User: How can an antibody grip a surface where greasy helical side chains lie among charged groups and exposed backbone? My target is an anti-sigma factor antagonist from Actinomycetes, and my binder is an antibody Fv.

Target: MIFRVLSGTSPARPGEVPVVQVTGELDFHNAARLREALVAIHVDSGKGLVLDLSELTYCDSTGITVLIGVHQRAEAAGGRLVLAAMNTELSRTFAMIGLDQIFSTEPSVEGAVERLESAG

Starting design: VH: QVQLQQPGAELVKPGASVKMSCKASGYTDDIVRYTWVKQRPGQGLEWIGDILTIIGLINYNEKFKSKATLTVDTSSSTAYMQLRSLTSEDSAVYYCARKEFKFGKGLRPMDYWGQGTSVTVSS VL: DIVLTQSPVSLAVSLGQRATISCRASESIDDNIGSEFYWYQQKPGQAPKLLIYRASTLASGIPARFSGSGSRTDFTLTIHPVEADDVATYYCQQKKGPRYTFGGGTKLEIK

The two are predicted to dock like this:
């Protein structure tokens, strides 16, 4: 799957949790495009961001660096980043590295949204 | 390949501190965790702690939390461990290890070890 | 912390035969995705060397005569056939969450 960022599946209205879908492979070639796509997303104080990773098939060290930056930006805005629907292989990759200590995860986009709405 | 250089020996007095280095050579831009391990003469291996360099996340064995401080200088690819308030029980070989995570068809850990620093605490 | 108990403490095996080393954990290791289980070899005067990760996956460059098996609380390292180069102490190691512990070690000698 070619890399894509699909923010049209989640409206960015005030008070709603933004959801951005990342499809394909997140790596050196496309890290800047994800950063740029997320600049346009306003993260309300206390709302955070959900990244829908259900169609993300690969993430290397460059991709992880982007996700860390997104995490830090969400926290600075008073919210949280939640990674939703990672496949089993990607989840094991993150855990082997120790990134499970950093990122909040949920098995579904719906659950991730609910988590952020109830916190907020 | 990646090689880790540690000083061979340190002779120190009780109550002092020692800061030892673990310098990596060889190219890598992978995600890296440095791990420190203690081994007293004739004894087994004991995990001290590690540091995940990309975010500076440090985990300590509770036993060593008041004894050891882990740092890393990413610009020189050098990990450091400082041991404080040394006693004879701190006399041991201290290994550093660098775990690199290779991305490809699956994540493969690559494990690189220094040859250890022998610390002797004597009065 | 999870205690790893290795047995035997030492063993002597004839060249070409099978060596079996056990590691028992005080709690289940594989009850979540963040858990890991490793085997290391350490020859006298040398640093440890990774043999096996994820309980049963050979590390790069490790010959197939080494194998790992087990789950939950009971893990086994098998060496078959044993060669002279295998004289070493073998350690299991676990990760559960951010915390690691080693087993006490098993010394392998040639009979």
């Amino acid at each position: 799957m070619i890399f894509r960022v699909l923010s049209g599946t989640s409206p960015a209205r005030p008070g709603e949790v933004p959801v951005v879908q990342v499809t394909g492979e997140l790596d050196f070639h496309n890290a800047a495009r994800l950063r740029e796509a997320l600049v346009a997303i306003h993260v309300d104080s206390g709302k955070g961001l959900v990244l829908d990773l259900s169609e993300l098939t690969y993430c290397d060290s460059t991709g992880i660096t982007v996700l860390i930056g997104v995490h830090q930006r969400a926290e600075a805005a008073g919210g949280r980043l939640v990674l939703a629907a990672m496949n089993t292989e990607l989840s094991r990759t993150f855990a082997m590295i120790g990134l499970d200590q950093i990122f909040s995860t949920e098995p579904s986009v719906e659950g991730a949204v609910e988590r952020l709405e109830s916190a907020g | 390949q990646v090689q880790l250089q540690q000083p061979g020996a340190e002779l120190v007095k009780p109550g002092a501190s020692v800061k030892m280095s673990c310098k990596a050579s060889g190219y890598t831009d992978d995600i890296v965790r440095y791990t420190w391990v203690k081994q007293r003469p004739g004894q087994g291996l004991e995990w001290i702690g590690d540091i995940l360099t990309i975010i500076g996340l440090i985990n300590y064995n509770e036993k060593f939390k008041s004894k050891a401080t882990l740092t890393v200088d990413t610009s020189s690819s050098t990990a450091y461990m400082q041991l404080r308030s040394l006693t004879s029980e701190d006399s041991a070989v201290y290994y550093c290890a660098r775990k690199e995570f290779k991305f490809g068809k699956g994540l493969r850990p690559m494990d690189y070890w220094g040859q250890g620093t022998s610390v002797t605490v004597s009065s | 912390d999870i205690v790893l108990t290795q047995s035997p403490v030492s063993l002597a095996v004839s060249l070409g035969q099978r060596a079996t080393i056990s590691c028992r954990a005080s709690e289940s290791i594989d009850d979540n995705i963040g858990s890991e289980f490793y085997w290391y070899q350490q020859k006298p005067g040398q640093a440890p060397k990774l043999l096996i990760y994820r309980a049963s996956t050979l590390a790069s460059g490790i010959p197939a005569r080494f194998s790992g098996s087990g789950s939950r609380t009971d893990f086994t390292l098998t060496i078959h056939p044993v060669e002279a180069d295998d004289v070493a102490t073998y350690y299991c190691q676990q990760k559960k969450g951010p915390r690691y512990t080693f087993g006490g070690g098993t010394k392998l000698e040639i009979k």

Expert: It has to cover the nonpolar surface without burying polar groups unpaired. Every structure and binding outcome here comes from computation, not experiment. HC and LC mark the binder's heavy and light chains, each numbered sequentially.

At the start, HC Phe101, Leu107 and Pro109 of CDR-H3 gather around target Met96, and the first two also reach target Ile97. HC Arg33 hydrogen-bonds to the backbone of both target residues. HC Ile31 and Phe103 meet target Ser61 and Ile64, while CDR-H2 extends over target Ile68, Gln101 and Ile102.

User: What happens with HC I31D and HC F103L?

Expert: This design is predicted to weaken binding greatly. In the reference, HC Ile31 lies against target Ser61 and Ile64, and the HC Phe103 ring spans those two plus target Cys59 and Asp60. The new design has no reliable placement, so its contacts are unknown. A carboxylate beside nonpolar surface and the loss of a broad ring are both plausible costs.

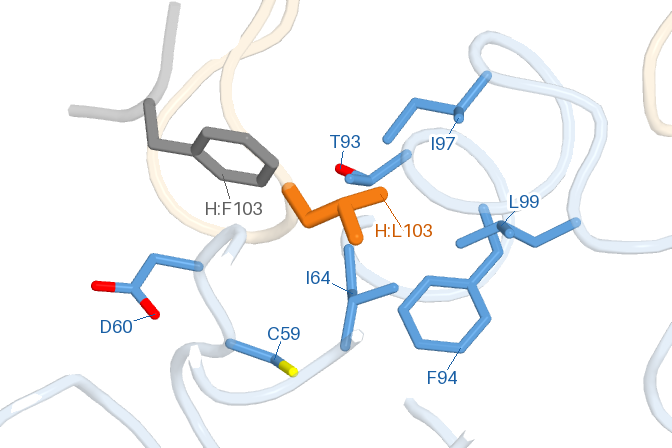
HC F103L is overlaid on the reference pose near target Cys59, Asp60 and Ile64, with the old side chain gray, the new one orange and target residues blue. The close-ups each come from a single predicted structure, whose polar contacts are dashed; some don't hold up in repeat predictions, and the text doesn't count them.

User: And HC I31T with HC F101W?

Expert: The pair is predicted to destabilize the complex severely, again leaving no trustworthy structure. Threonine offers target Ile64 less hydrocarbon than isoleucine does, and tryptophan may be too large for the space HC Phe101 fills against target Met96 and Ile97. Either could be responsible.

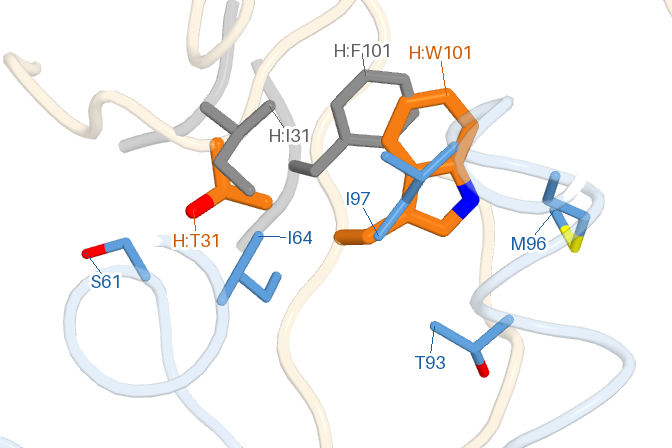
HC I31T and F101W are shown with target Ser61, Ile64, Met96 and Ile97.

User: What about HC I55V and HC L107F?

Expert: Together they are predicted to weaken binding. HC Val55 keeps the isoleucine's contacts with target Ile68 and Ile102. HC Phe107 still meets target Thr93 and Met96, but misses Ile97, which the leucine reaches. The rigid ring may fit poorly against this helix, though its effect is not isolated.

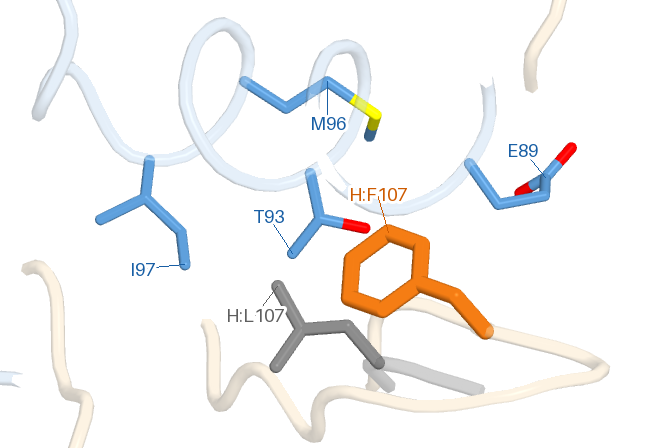
HC L107F is shown with target Thr93, Met96 and Ile97.

User: How do HC F101L and HC F103Q fare?

Expert: Binding is predicted to weaken. HC Leu101 keeps target Ile97 but trades Met96 for Thr93. HC Gln103 touches target Asp60 and hydrogen-bonds to Ser61, giving up the ring's contacts with Cys59 and Ile64. Nearby, HC Leu107 loses target Met96 and Ile97. New packing by HC Arg33, Leu52 and Lys99 apparently cannot make up for removing both rings.

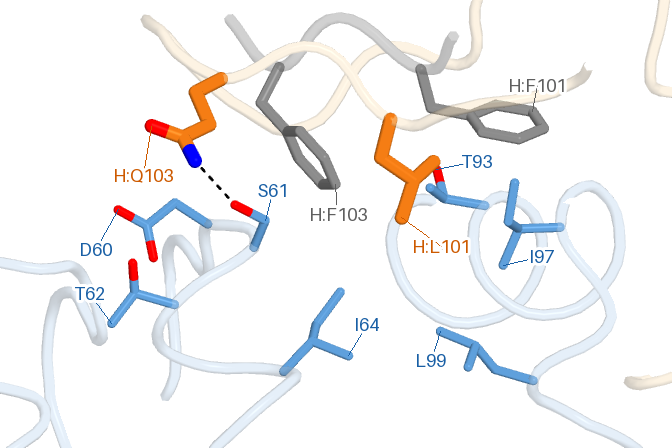
HC F101L and F103Q appear among target Asp60, Ser61, Ile64, Thr93 and Ile97.

User: Suppose the changes are HC I55L and HC F103L.

Expert: That design is predicted to destabilize the complex substantially. HC Leu55 retains target Ile102 but moves from Ile68 to the polar Gln72. HC Leu103 reaches only target Asp60 and Ser61, losing Cys59 and Ile64. HC Ile31 also loses target Ser61, and HC Leu107 loses target Ile97, although HC Lys105 gains a salt bridge to target Glu25. Both changes preserve hydrophobicity, which suggests that shape matters too.

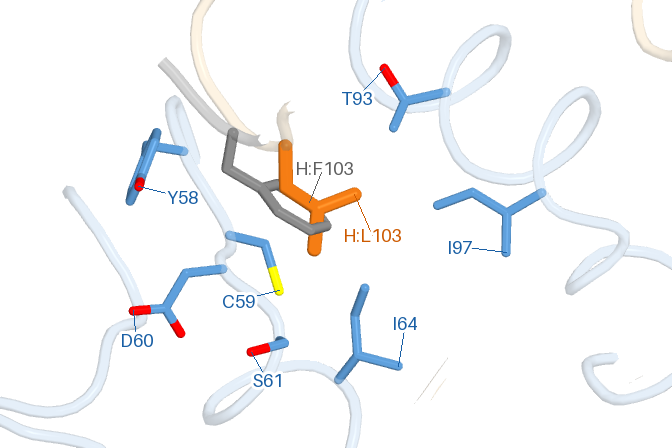
HC F103L is shown beside target Cys59, Asp60, Ser61 and Ile64.

User: What do HC I31W and HC F103N do?

Expert: They are predicted to weaken binding sharply. HC Trp31 leaves target Ser61, covers Ile64, Ile68, Ile97 and Leu99, and hydrogen-bonds to Thr65. HC Asn103 replaces the ring's packing with hydrogen bonds to the side chain and backbone of target Ser61. The HC Gly104 backbone gains a bond to target Tyr58, while HC Leu107 loses target Met96.

So many new contacts do not readily explain the result. One possibility is that the hydrogen bonds, which largely replace bonds to water, repay little of the lost aromatic burial.

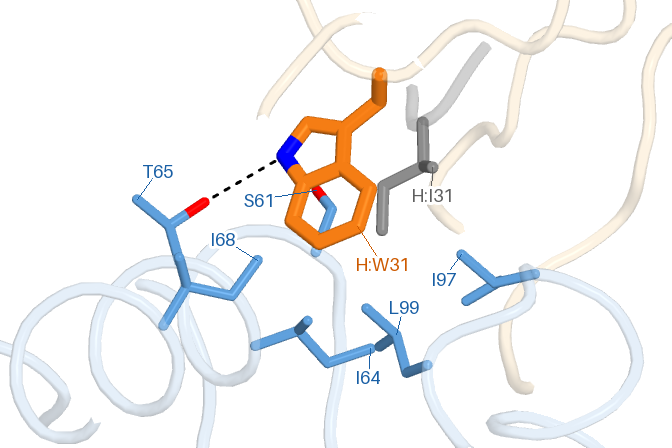
HC I31W is shown with target Ile64, Thr65, Ile68, Ile97 and Leu99.

User: And HC F101I with HC F103L?

Expert: These changes are predicted to destabilize the complex greatly, and no dependable binding geometry emerges. In the reference, HC Phe101 covers target Met96 and Ile97, and HC Phe103 covers the patch around target Ser61. Smaller, branched side chains may fail to reproduce those flat contact surfaces.

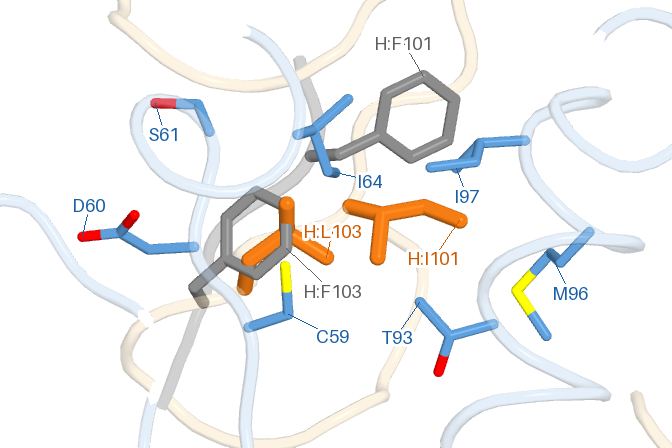
HC F101I and F103L are drawn with target Cys59, Ser61, Ile64, Met96 and Ile97.

User: What about HC R108K and LC E36Q?

Expert: Predicted binding is essentially unchanged, so the starting design remains the reference. Neither arginine nor lysine at HC 108 makes a lasting target contact. LC Glu36 only grazes target Arg92 and Met96, and the glutamine similarly brushes Ala95 and Met96. Little seems to be at stake at either position in this setting.

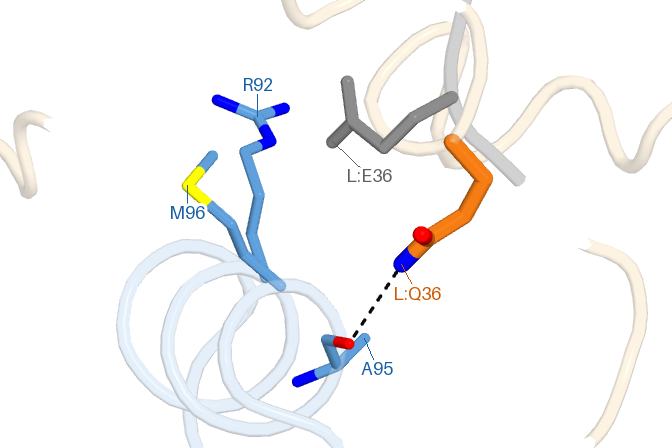
LC E36Q is shown near target Arg92, Ala95 and Met96.

User: How about HC I55V with HC K99R?

Expert: This design is predicted to strengthen binding and becomes the reference, carrying both changes forward. HC Val55 touches target Ile68 and Ile102 just as isoleucine does, and neither residue at HC 99 steadily contacts the target. HC Leu57 gains target Ile102, while LC Arg54 stops packing against target Arg92. The smaller valine may let CDR-H2 settle closer, or the arginine may support CDR-H3, but the contacts do not establish a cause.

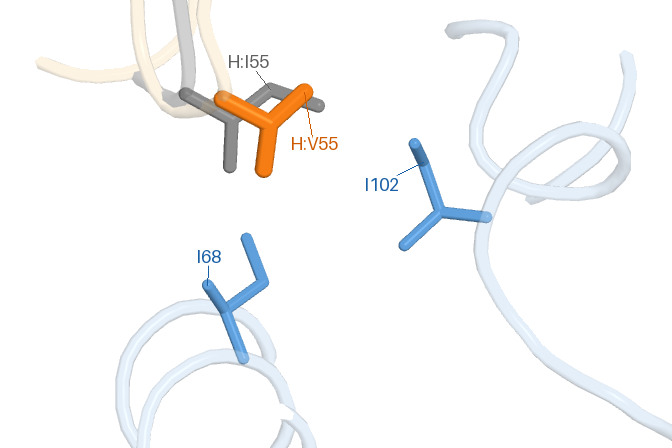
HC I55V is shown against target Ile68 and Ile102.

User: What follows from HC R33K and HC D111E?

Expert: The combination is predicted to weaken binding drastically. In the reference, HC Arg33 bonds to the backbone of target Met96 and Ile97, while HC Asp111 has no stable target contact. The new design cannot be placed reliably. Altered hydrogen bonding or a disturbance at the base of CDR-H3 could be involved, and this pair alone cannot separate them.

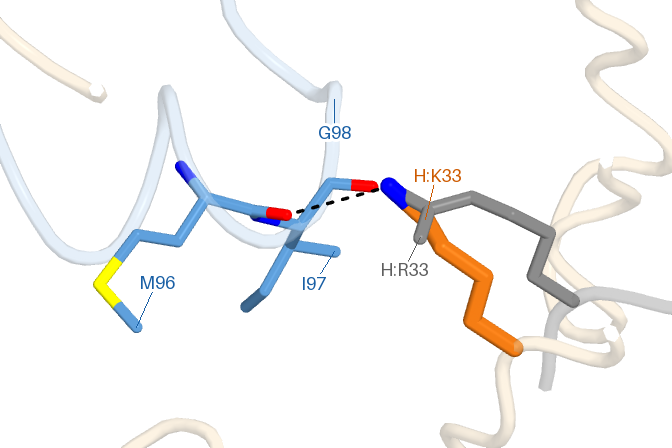
HC R33K is shown with target Met96, Ile97 and Gly98.

User: And HC N59I with LC R54Q?

Expert: They are predicted to destabilize the complex. HC Ile59 still touches target Gln101 but cannot form the asparagine's hydrogen bond. LC Gln54 rests against target Met96, as the arginine does. Depriving the target amide of a partner is a plausible cost, although removing the light-chain charge may also matter.

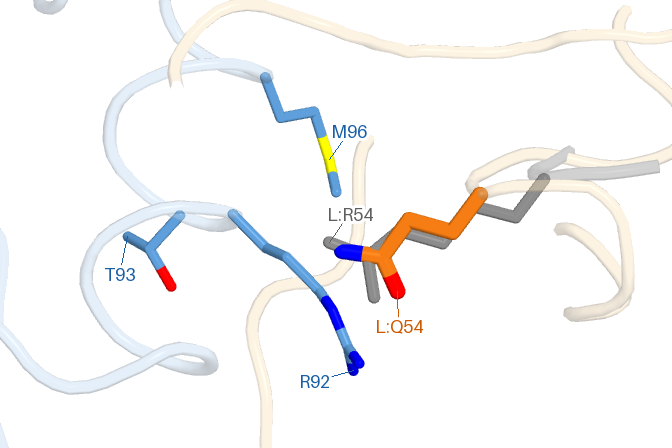
LC R54Q appears beside target Arg92, Thr93 and Met96.

User: What happens with HC R33K and HC M110E?

Expert: This pair is predicted to stabilize the complex, and both changes enter the reference. HC Lys33 keeps the backbone bond to target Ile97 but not the one to Met96. HC Ile31 gains target Ile97, and LC Arg54 loses target Met96. Neither methionine nor glutamate at HC 110 holds a target contact, so any contribution there is probably indirect.

The same lysine fares very differently alongside HC D111E. Its partner change therefore seems decisive, for reasons the contacts leave unclear.

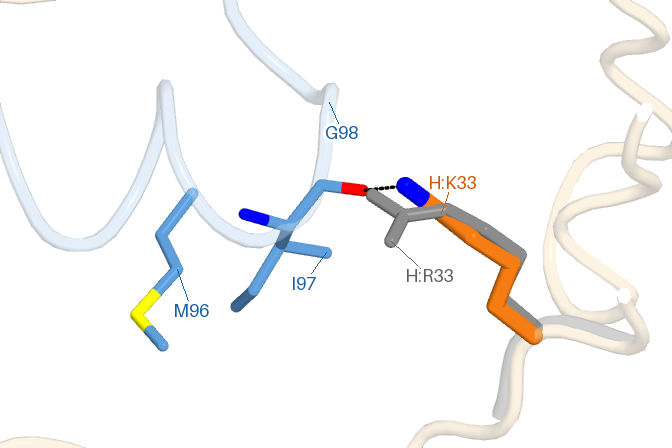
HC R33K is drawn next to target Met96, Ile97 and Gly98.

User: What do HC L52R and HC L57E do?

Expert: They are predicted to weaken binding greatly. HC Leu52 sits against target Ile97, whereas the arginine only skims Met96, Ile97 and Gly98. HC Glu57 keeps target Gln101 but loses Ile102. Hydrogen bonds also disappear from HC Lys33 to target Ile97, HC Asn59 to target Gln101, and LC Lys95 to target Ala95. Charges are costly to strip of water, so placing them over these isoleucines may loosen the surrounding interface.

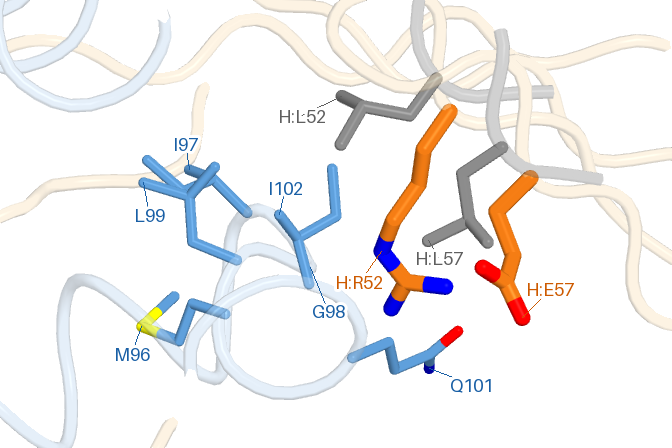
HC L52R and L57E are shown with target Met96, Ile97, Gly98, Gln101 and Ile102.

User: And HC L107V with LC P98R?

Expert: The complex is predicted to be about as stable as before, so the reference stays. The shorter HC Val107 keeps target Thr93 but loses Met96 and Ile97. LC Arg98 lies against target Gln101 and hydrogen-bonds to it, where proline hardly makes contact, and LC Arg54 regains target Met96. Gains and losses may cancel, or both may be small.

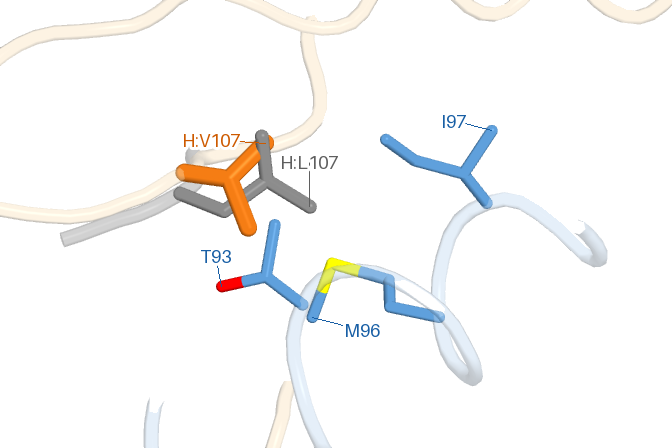
HC L107V is shown with target Thr93, Met96 and Ile97.

User: Which design is best overall?

Expert: The one carrying HC R33K, I55V, K99R and M110E, which together are predicted to strengthen binding greatly over the start. Its confidently modelled interface includes a salt bridge from LC Glu36 to target Arg92, although LC Arg54 remains close to that like charge.

Final design: VH: QVQLQQPGAELVKPGASVKMSCKASGYTDDIVKYTWVKQRPGQGLEWIGDILTIVGLINYNEKFKSKATLTVDTSSSTAYMQLRSLTSEDSAVYYCARREFKFGKGLRPEDYWGQGTSVTVSS VL: DIVLTQSPVSLAVSLGQRATISCRASESIDDNIGSEFYWYQQKPGQAPKLLIYRASTLASGIPARFSGSGSRTDFTLTIHPVEADDVATYYCQQKKGPRYTFGGGTKLEIK

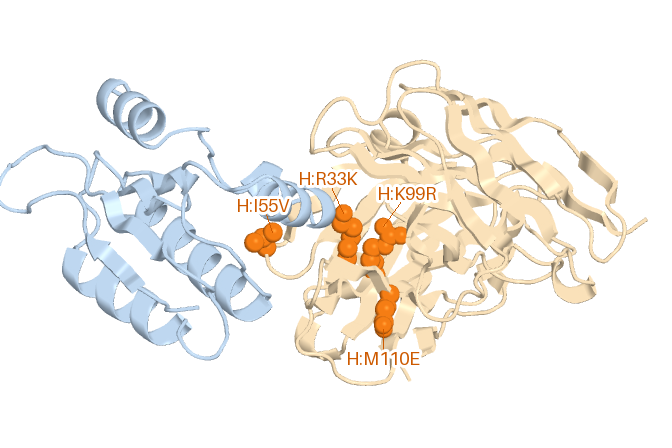
The whole final complex is shown with the target pale blue, the binder pale orange and the side chains that differ from the start as orange spheres.

User: What does this target want from a binder?

Expert: The predictions favor closely fitted nonpolar cover. That means phenylalanine at HC 101 over target Met96 and Ile97, and at HC 103 over target Cys59 to Ser61 and Ile64. Aliphatic HC Ile31, Leu52, Val55 and Leu57 cover the target's isoleucines, with a modest aliphatic side chain at HC 107 by target Thr93.

They also favor polar partners around that core: a hydrogen-bond donor at HC 33 for the target Ile97 backbone, and an amide at HC 59 for target Gln101. HC Arg99 and Glu110 accompany the gains without steady target contacts.

The predictions disfavor designs that replace either phenylalanine, put charges at HC 31, 52 or 57, or trade broad packing for hydrogen bonds. Because the changes come in pairs, these preferences are firmer for the combinations than for any single residue.